The target was CsoR, a copper-sensing transcriptional repressor from Bacillota. Its site was a mostly helical surface, with a hydrophobic strip flanked by polar and charged side chains.

Target sequence: MSNEKVLLRLKTARGQIDAVIKMIEDGRYCIDISNQLLAIQSLIKNANNEVLSNHLNNCVKNAVNEHDADQKIDEVIKLLSKL

The starting design was a 90-residue minibinder: HNLPPLTEEEHRRDRREVVRAVIEKYERNLEAAQAAKGDGGPLSVEERTRAFMSASIDVKQNGGFENRTFLTAFRPLARAFVDEQAALLQ

In silico complex, binder last:
Amino acid sequence: MSNEKVLLRLKTARGQIDAVIKMIEDGRYCIDISNQLLAIQSLIKNANNEVLSNHLNNCVKNAVNEHDADQKIDEVIKLLSKL
Amino acid sequence: HNLPPLTEEEHRRDRREVVRAVIEKYERNLEAAQAAKGDGGPLSVEERTRAFMSASIDVKQNGGFENRTFLTAFRPLARAFVDEQAALLQ
Repeated sequence: MSNEKVLLRLKTARGQIDAVIKMIEDGRYCIDISNQLLAIQSLIKNANNEVLSNHLNNCVKNAVNEHDADQKIDEVIKLLSKL
Repeated sequence: HNLPPLTEEEHRRDRREVVRAVIEKYERNLEAAQAAKGDGGPLSVEERTRAFMSASIDVKQNGGFENRTFLTAFRPLARAFVDEQAALLQ
């Protein structure tokens, strides 16, 4: 469902990584390279936000039909501890 | 930094500030998502959850809170969010 958004952001980031590699090989100005790296960073950050959001949405659905939202919240907490 | 360990009262105050920071950012994310919604309809549970997770990640990474303090405050906040959204799905 929302996996399409994650894949799109990751595929876009992959293309932008290839582009930055070429910019470096071509001797492009370092500020331009840095700005492109920031754009890639944002795409990966947004992809991870979507992954965590999808996980929490599963908590919502399971809370309607199941009892163990706490386990899924603990999984989010463990990921947040790494950020 | 070489700050002394926080007292229990300082931990409680900081936990309240975590909740405030996440809620304020969450509300701004909801406003932005509502403004971007072209049909003007109510935000879905998925859209609300994205707003909440984005706010939580932002406060975790940029809020300057001690890791344990943030995570301790986050647990009951996340549970309350999940329960509220589940009630809306009935």

The structures were computed, and whether each edit helped or hurt binding was likewise a prediction that no experiment checked.

At the start, binder helix 2 lay along the target's N49, L52, S53, L56 and N57 and reached its L83. Binder helix 3 covered the target's V60, I73, V76, I77 and L80, with salt bridges to D70 and D74. Each round edited the best design so far, called the current lead.

## Round 1: S54D

S54D, in binder helix 2, was favored by the calculation and became the current lead. The serine had only grazed the target's N49, whereas the aspartate hydrogen-bonded to it, a natural pairing of carboxylate and amide. The binder's R50 also gained hydrogen bonds to the target's N46 and S53, packed against N49, and no longer sat near the target's like-charged K5. The aspartate may have helped both directly and by positioning this arginine.

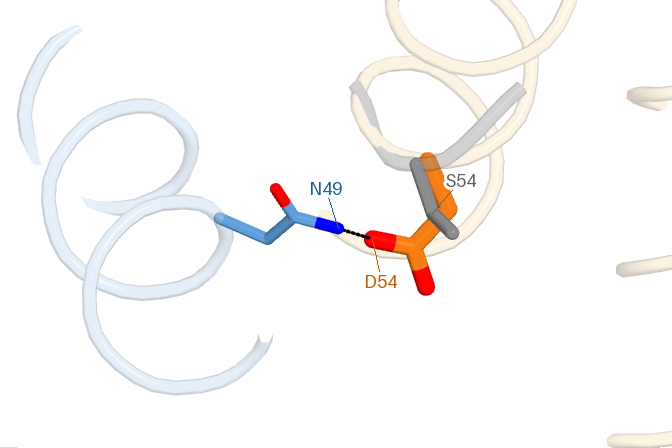
S54D beside the target's N49, with the old side chain in gray, the new one in orange and target residues in blue. In every panel, a dashed line is a polar contact in that particular model; the text follows the consensus of the predictions, so the two can differ.

## Round 2: M53I

The calculation was indifferent to M53I, in helix 2, and the current lead stood. Both side chains packed against the target's L52, S53 and L56. The long methionine also reached V76, while the shorter, branched isoleucine touched N49 instead, apparently an even trade.

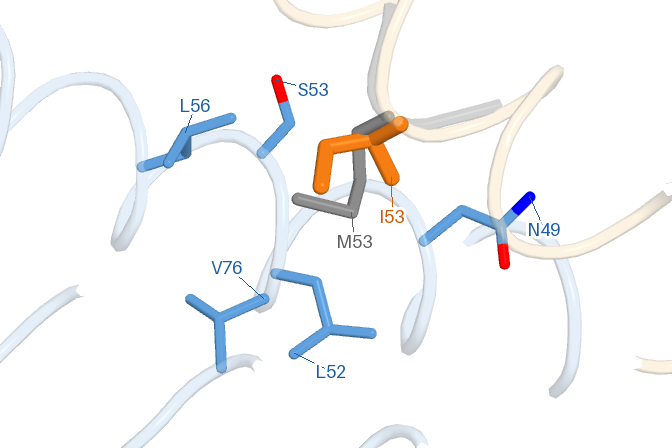
M53I with the target's N49, L52, S53, L56 and V76.

## Round 3: T49I and D54Q

Together, the helix 2 edits T49I and D54Q were disfavored by the calculation and were dropped. I49 kept the threonine's contacts with the target's L56 and N57 and added S53 and V60. Q54, however, made no lasting contact, so the hydrogen bond to the target's N49 disappeared, as did the binder R50's bonds to N46 and S53. Losing this polar network plausibly outweighed the extra packing, though neither edit was tested alone.

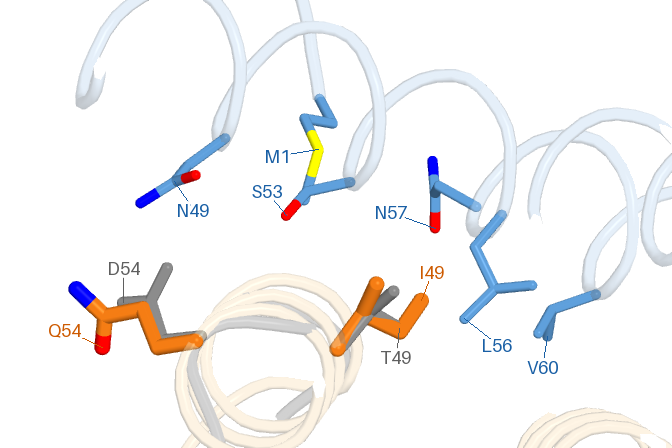
T49I and D54Q with the target's M1, N49, S53, L56, N57 and V60.

## Round 4: D54P and R75E

D54P in helix 2 with R75E in helix 3 was disfavored, leaving the current lead in place. Proline, which tends to strain a helix, rested against the target's N49 without a hydrogen bond, and the binder's R50 again lost its bonds to N46 and S53. E75 still packed on the target's I77, but put a negative charge beside D74, where the arginine had formed a salt bridge. Either change could have been costly.

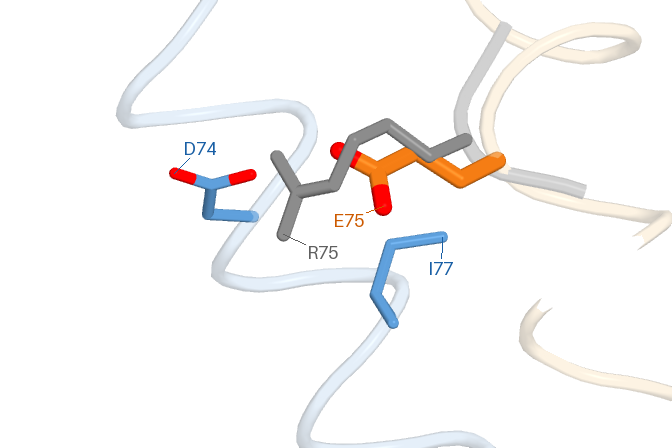
R75E with the target's D74 and I77.

## Round 5: A86N

A86N, late in helix 3, was neither favored nor disfavored and was not kept. The alanine's packing on the target's A63 and V64 gave way to a hydrogen bond with the backbone of V60. Elsewhere, the binder's L89 lost the target's V64, while its R79 gained a salt bridge to E66. The gains and losses seemed to cancel.

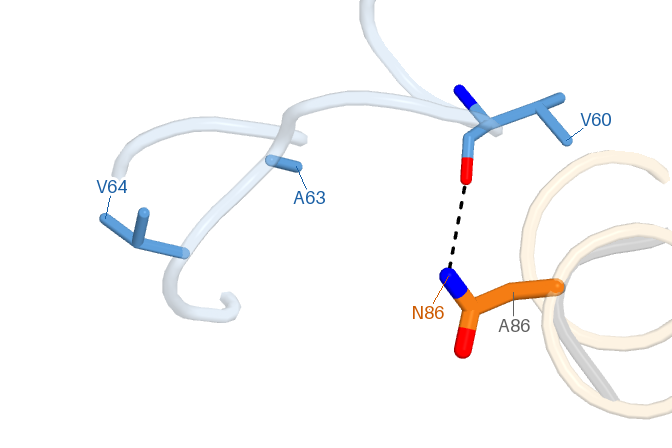
A86N with the target's V60, A63 and V64.

## Round 6: L89K

L89K made no clear difference to the calculation, so the leucine stayed. At the end of binder helix 3, it had packed on the target's V64, whereas the lysine only brushed V60. That hydrophobic contact at the rim appeared dispensable.

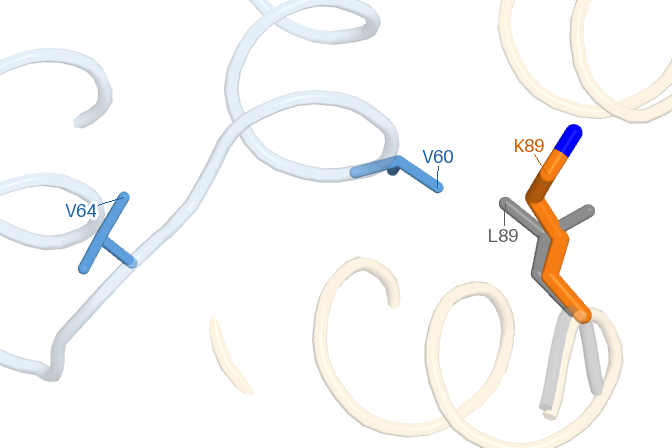
L89K with the target's V60 and V64.

## Round 7: I57V and F74W

The calculation favored I57V in helix 2 combined with F74W in helix 3, and both were carried forward. V57 touched the target's N49 and L83, as the isoleucine had. W74 likewise kept the phenylalanine's partners, the target's V76, I77 and L80, while the binder's M53 lost its contact with V76. The larger indole ring may have covered this hydrophobic patch more fully, but the contacts alone did not explain the gain or assign it to either edit.

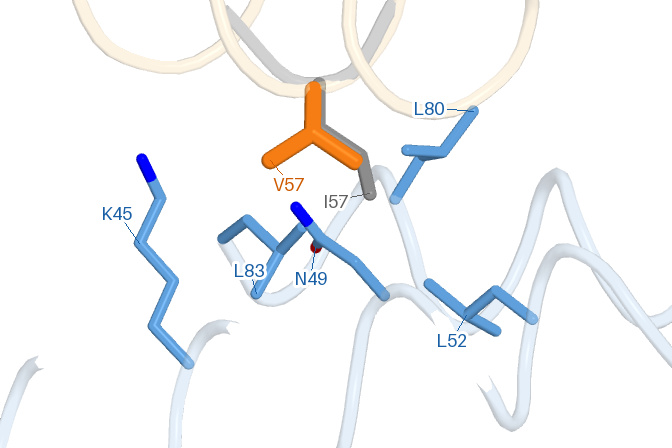
I57V with the target's K45, N49, L52, L80 and L83.

## Round 8: W74F and R75Y

W74F with R75Y, both in helix 3, was strongly disfavored and was discarded. The smaller ring at binder position 74 still met the target's V76, I77 and L80. Y75 hydrogen-bonded to the target's D70 and packed on I73 and I77, but the salt bridge to D74 was gone. A neutral tyrosine was probably a poor substitute for arginine beside these acidic residues, although removing the tryptophan may have contributed as well.

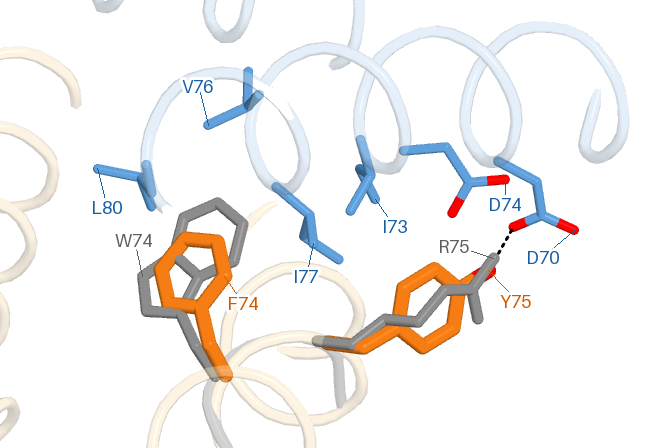
W74F and R75Y with the target's D70, I73, D74, V76, I77 and L80.

## Round 9: V82F

On its own, V82F in helix 3 was heavily disfavored by the calculation, and the valine was retained. It had sat against the target's L56, C59 and V60. The phenylalanine kept C59 and V60 but exchanged L56 for A69, and the binder's R50 lost its packing on the target's N49 and S53. The ring was probably too bulky for this spot and disturbed the fit of the neighboring helix.

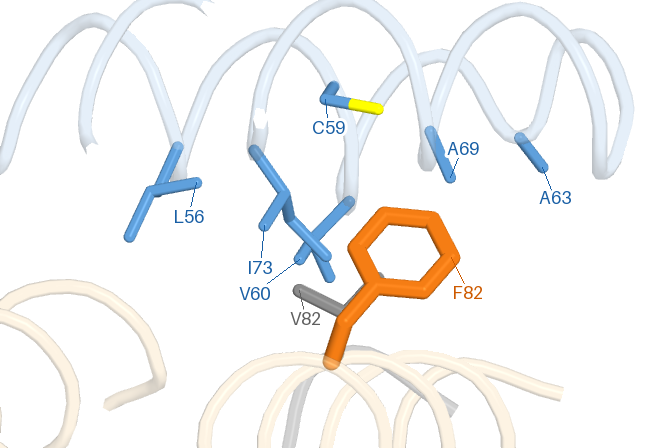
V82F with the target's L56, C59, V60, A63, A69 and I73.

## Round 10: L71Q

For L71Q, early in helix 3, the calculation showed no real preference, and the current lead was unchanged. The leucine had touched the target's I77, L80 and S81, while the glutamine kept only I77. This position seemed able to take a polar side chain, perhaps because the binder's W74 still covered L80.

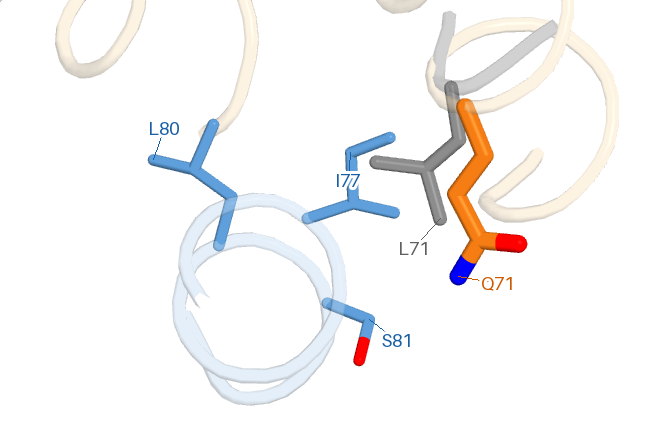
L71Q with the target's I77, L80 and S81.

## Round 11: R79H

R79H, in helix 3, came out about level with the current lead and was not adopted. Histidine replaced the salt bridge to the target's D70 with a hydrogen bond and preserved the packing on I73. A polar partner for D70 apparently sufficed here, even without a full positive charge.

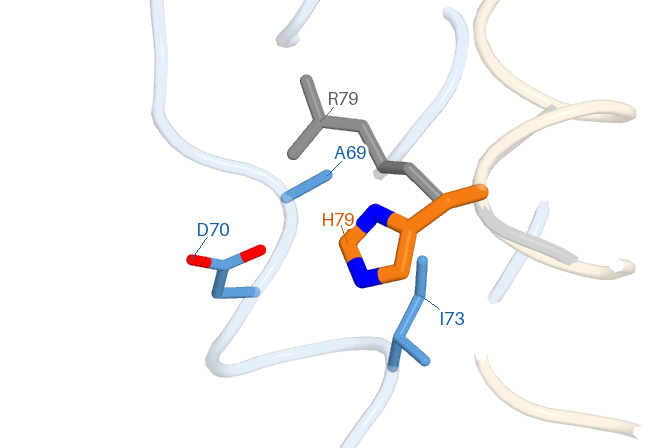
R79H with the target's A69, D70 and I73.

## Round 12: V57S

The calculation strongly disfavored V57S, in helix 2, and the edit was dropped. The valine had packed on the target's N49 and L83. Serine hydrogen-bonded to N49 but lost that packing, and the binder's M53 shifted from the target's L56 toward V76 and L80. The position appeared to need nonpolar bulk, which a new hydrogen bond could not replace.

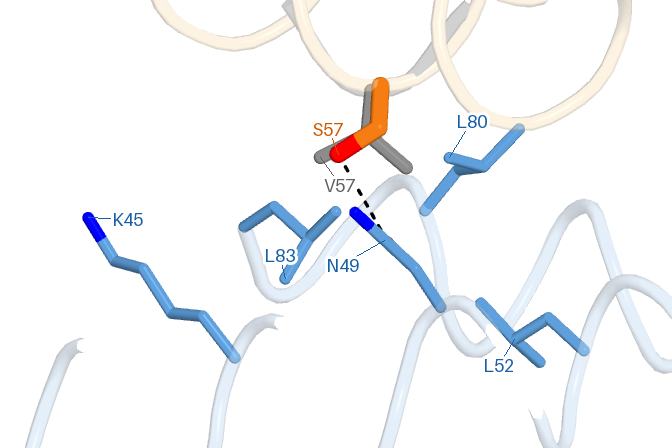
V57S with the target's K45, N49, L52, L80 and L83.

## Round 13: H11N and M53I

H11N in helix 1, paired with M53I in helix 2, was favored, and both entered the current lead. Binder position 11 had no stable contact with the target in either form. I53 kept the target's L52, S53 and L56 and added N49. The binder's E46 also gained a salt bridge to the target's K61, and its A78 packed on I73.

M53I had been neutral in round 2, when the methionine still reached the target's V76. With V57 and W74 present, that contact was already gone, so the swap may have cost less. An indirect effect of H11N could not be excluded.

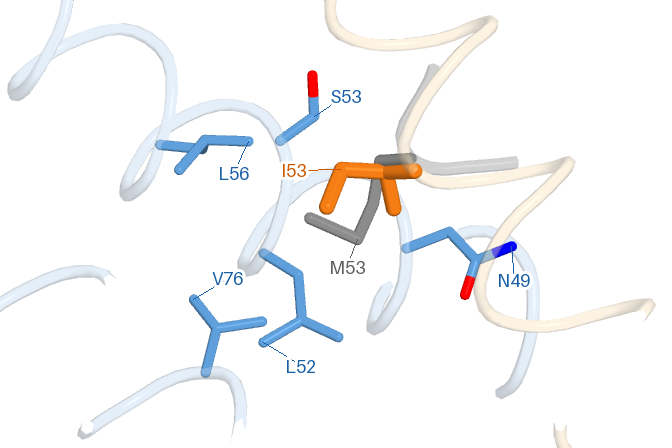
M53I with the target's N49, L52, S53, L56 and V76.

## Round 14: L3S and E27Q

L3S with E27Q left the prediction essentially unchanged, and neither was kept. These binder positions, in the opening loop and helix 1, made no persistent contact with the target before or after.

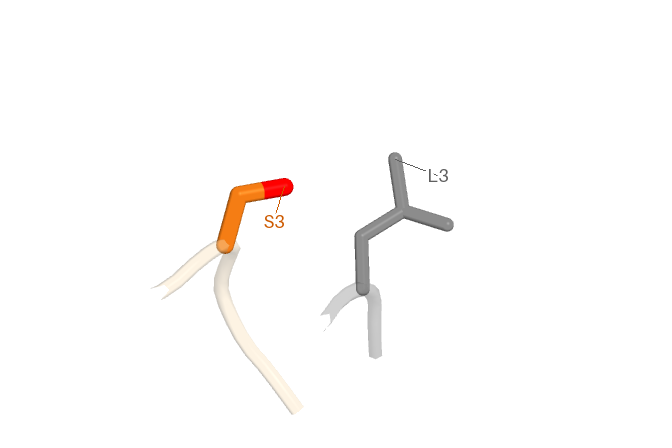
L3S, with the old binder laid onto the new pose and no target residue near enough to draw.

## Round 15: R48K and N67E

Neither favored nor disfavored, R48K with N67E did not displace the current lead. Binder position 48, in helix 2, kept its charge and stayed clear of the target. In helix 3, E67 packed on the target's S81, which the asparagine had only skimmed, while the binder's L71 lost the target's L80. These shifts at the edge seemed to matter little.

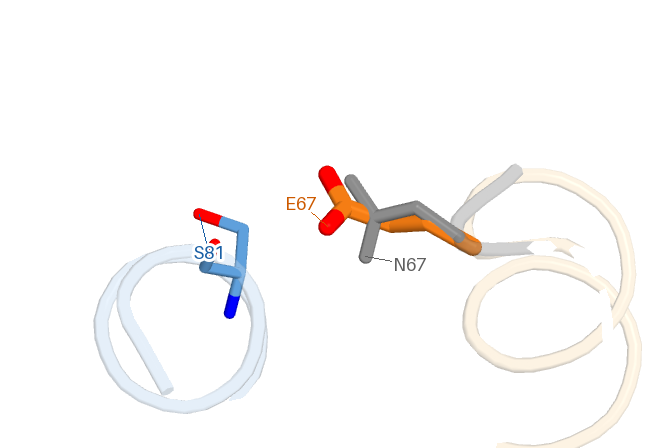
N67E beside the target's S81.

## Round 16: D14E and T69A

The calculation rated D14E with T69A about even with the current lead, which stood. Neither binder position, in helix 1 and helix 3 respectively, engaged the target with its old or new side chain.

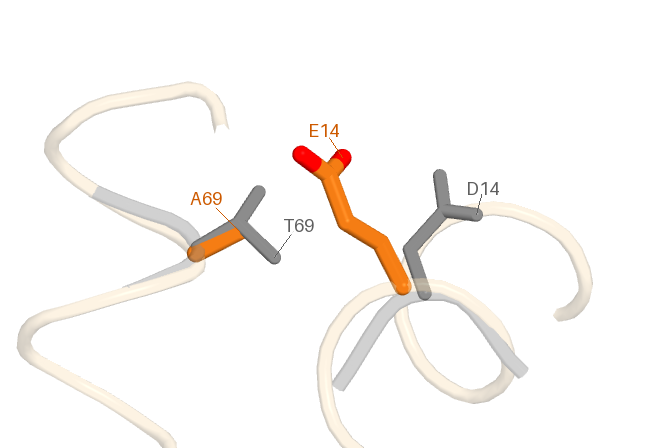
D14E and T69A, with no target residue near enough to draw.

## Round 17: E66D and N67E

E66D with N67E was also a tie and was set aside. The acidic loop residue at binder position 66 remained out of contact. E67 again leaned on the target's S81, with no evident benefit.

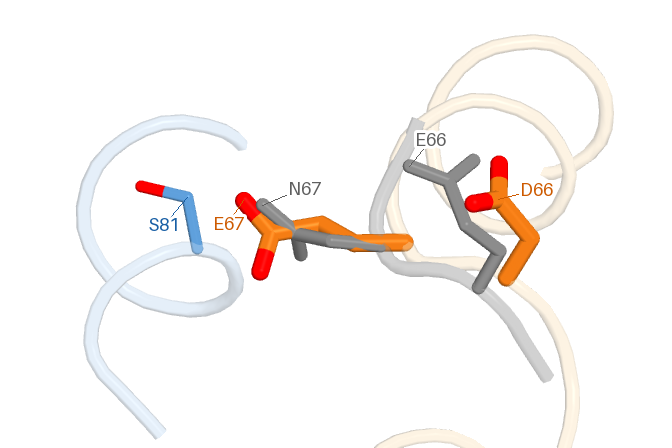
E66D and N67E with the target's S81.

## Round 18: T69A

T69A alone drew no preference from the calculation, and the threonine stayed. As in round 16, neither side chain at this helix 3 position had a steady partner on the target.

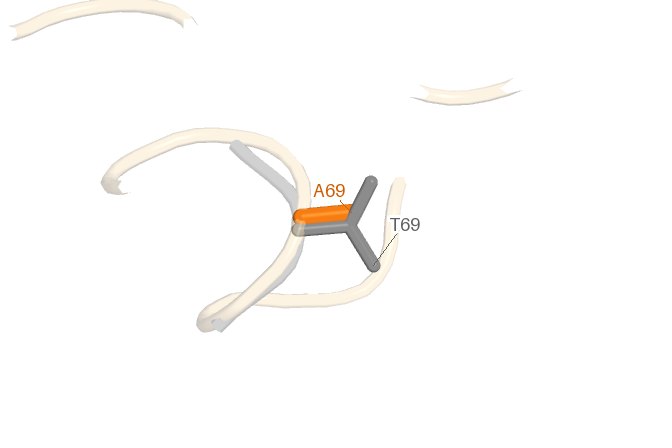
T69A, with no target residue close enough to show.

## The resulting design

The best design was the one from round 13, carrying H11N, M53I, S54D, I57V and F74W. The calculation strongly favored it over the start, and its interface was predicted with confidence.

Final sequence: HNLPPLTEEENRRDRREVVRAVIEKYERNLEAAQAAKGDGGPLSVEERTRAFIDASVDVKQNGGFENRTFLTAWRPLARAFVDEQAALLQ

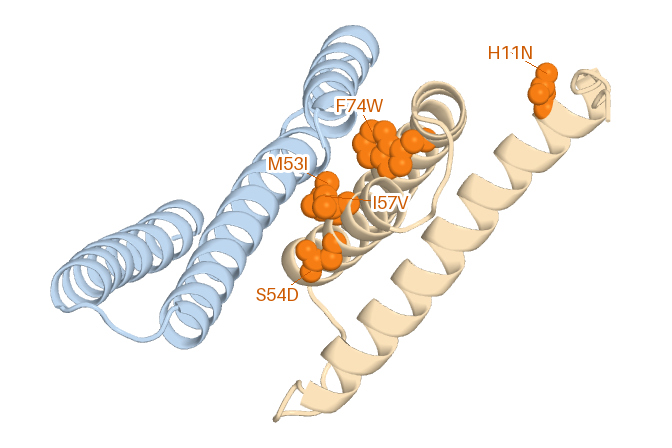
The final complex, with the target in pale blue, the binder in pale orange and side chains that differ from the start as orange spheres.

## What the predictions favored

The predictions favored two helices with well-fitted nonpolar side chains along the target's hydrophobic strip. The best design placed the binder's I53 on the target's L52 and L56, V57 against N49 and L83, W74 over V76, I77 and L80, and V82 against L56, C59 and V60. Size and polarity both mattered: serine at binder position 57 and phenylalanine at 82 each caused a large predicted loss. The support for I53 and W74 came only from paired edits.

Around this core, the predictions favored aspartate at binder position 54, bonded to the target's N49, with the binder's R50 engaging N46, E50 and S53. They also favored keeping the binder's R75 opposite the target's D74. Every design that replaced D54 or R75 was disfavored, although each carried a second edit.

Binder positions 67, 71, 79, 86 and 89 tolerated the polar substitutions tried, and edits confined to residues away from the target brought no predicted gain. The changes to avoid were those that crowded the core, removed its nonpolar packing, or broke the polar pairings with the target's N49 and D74.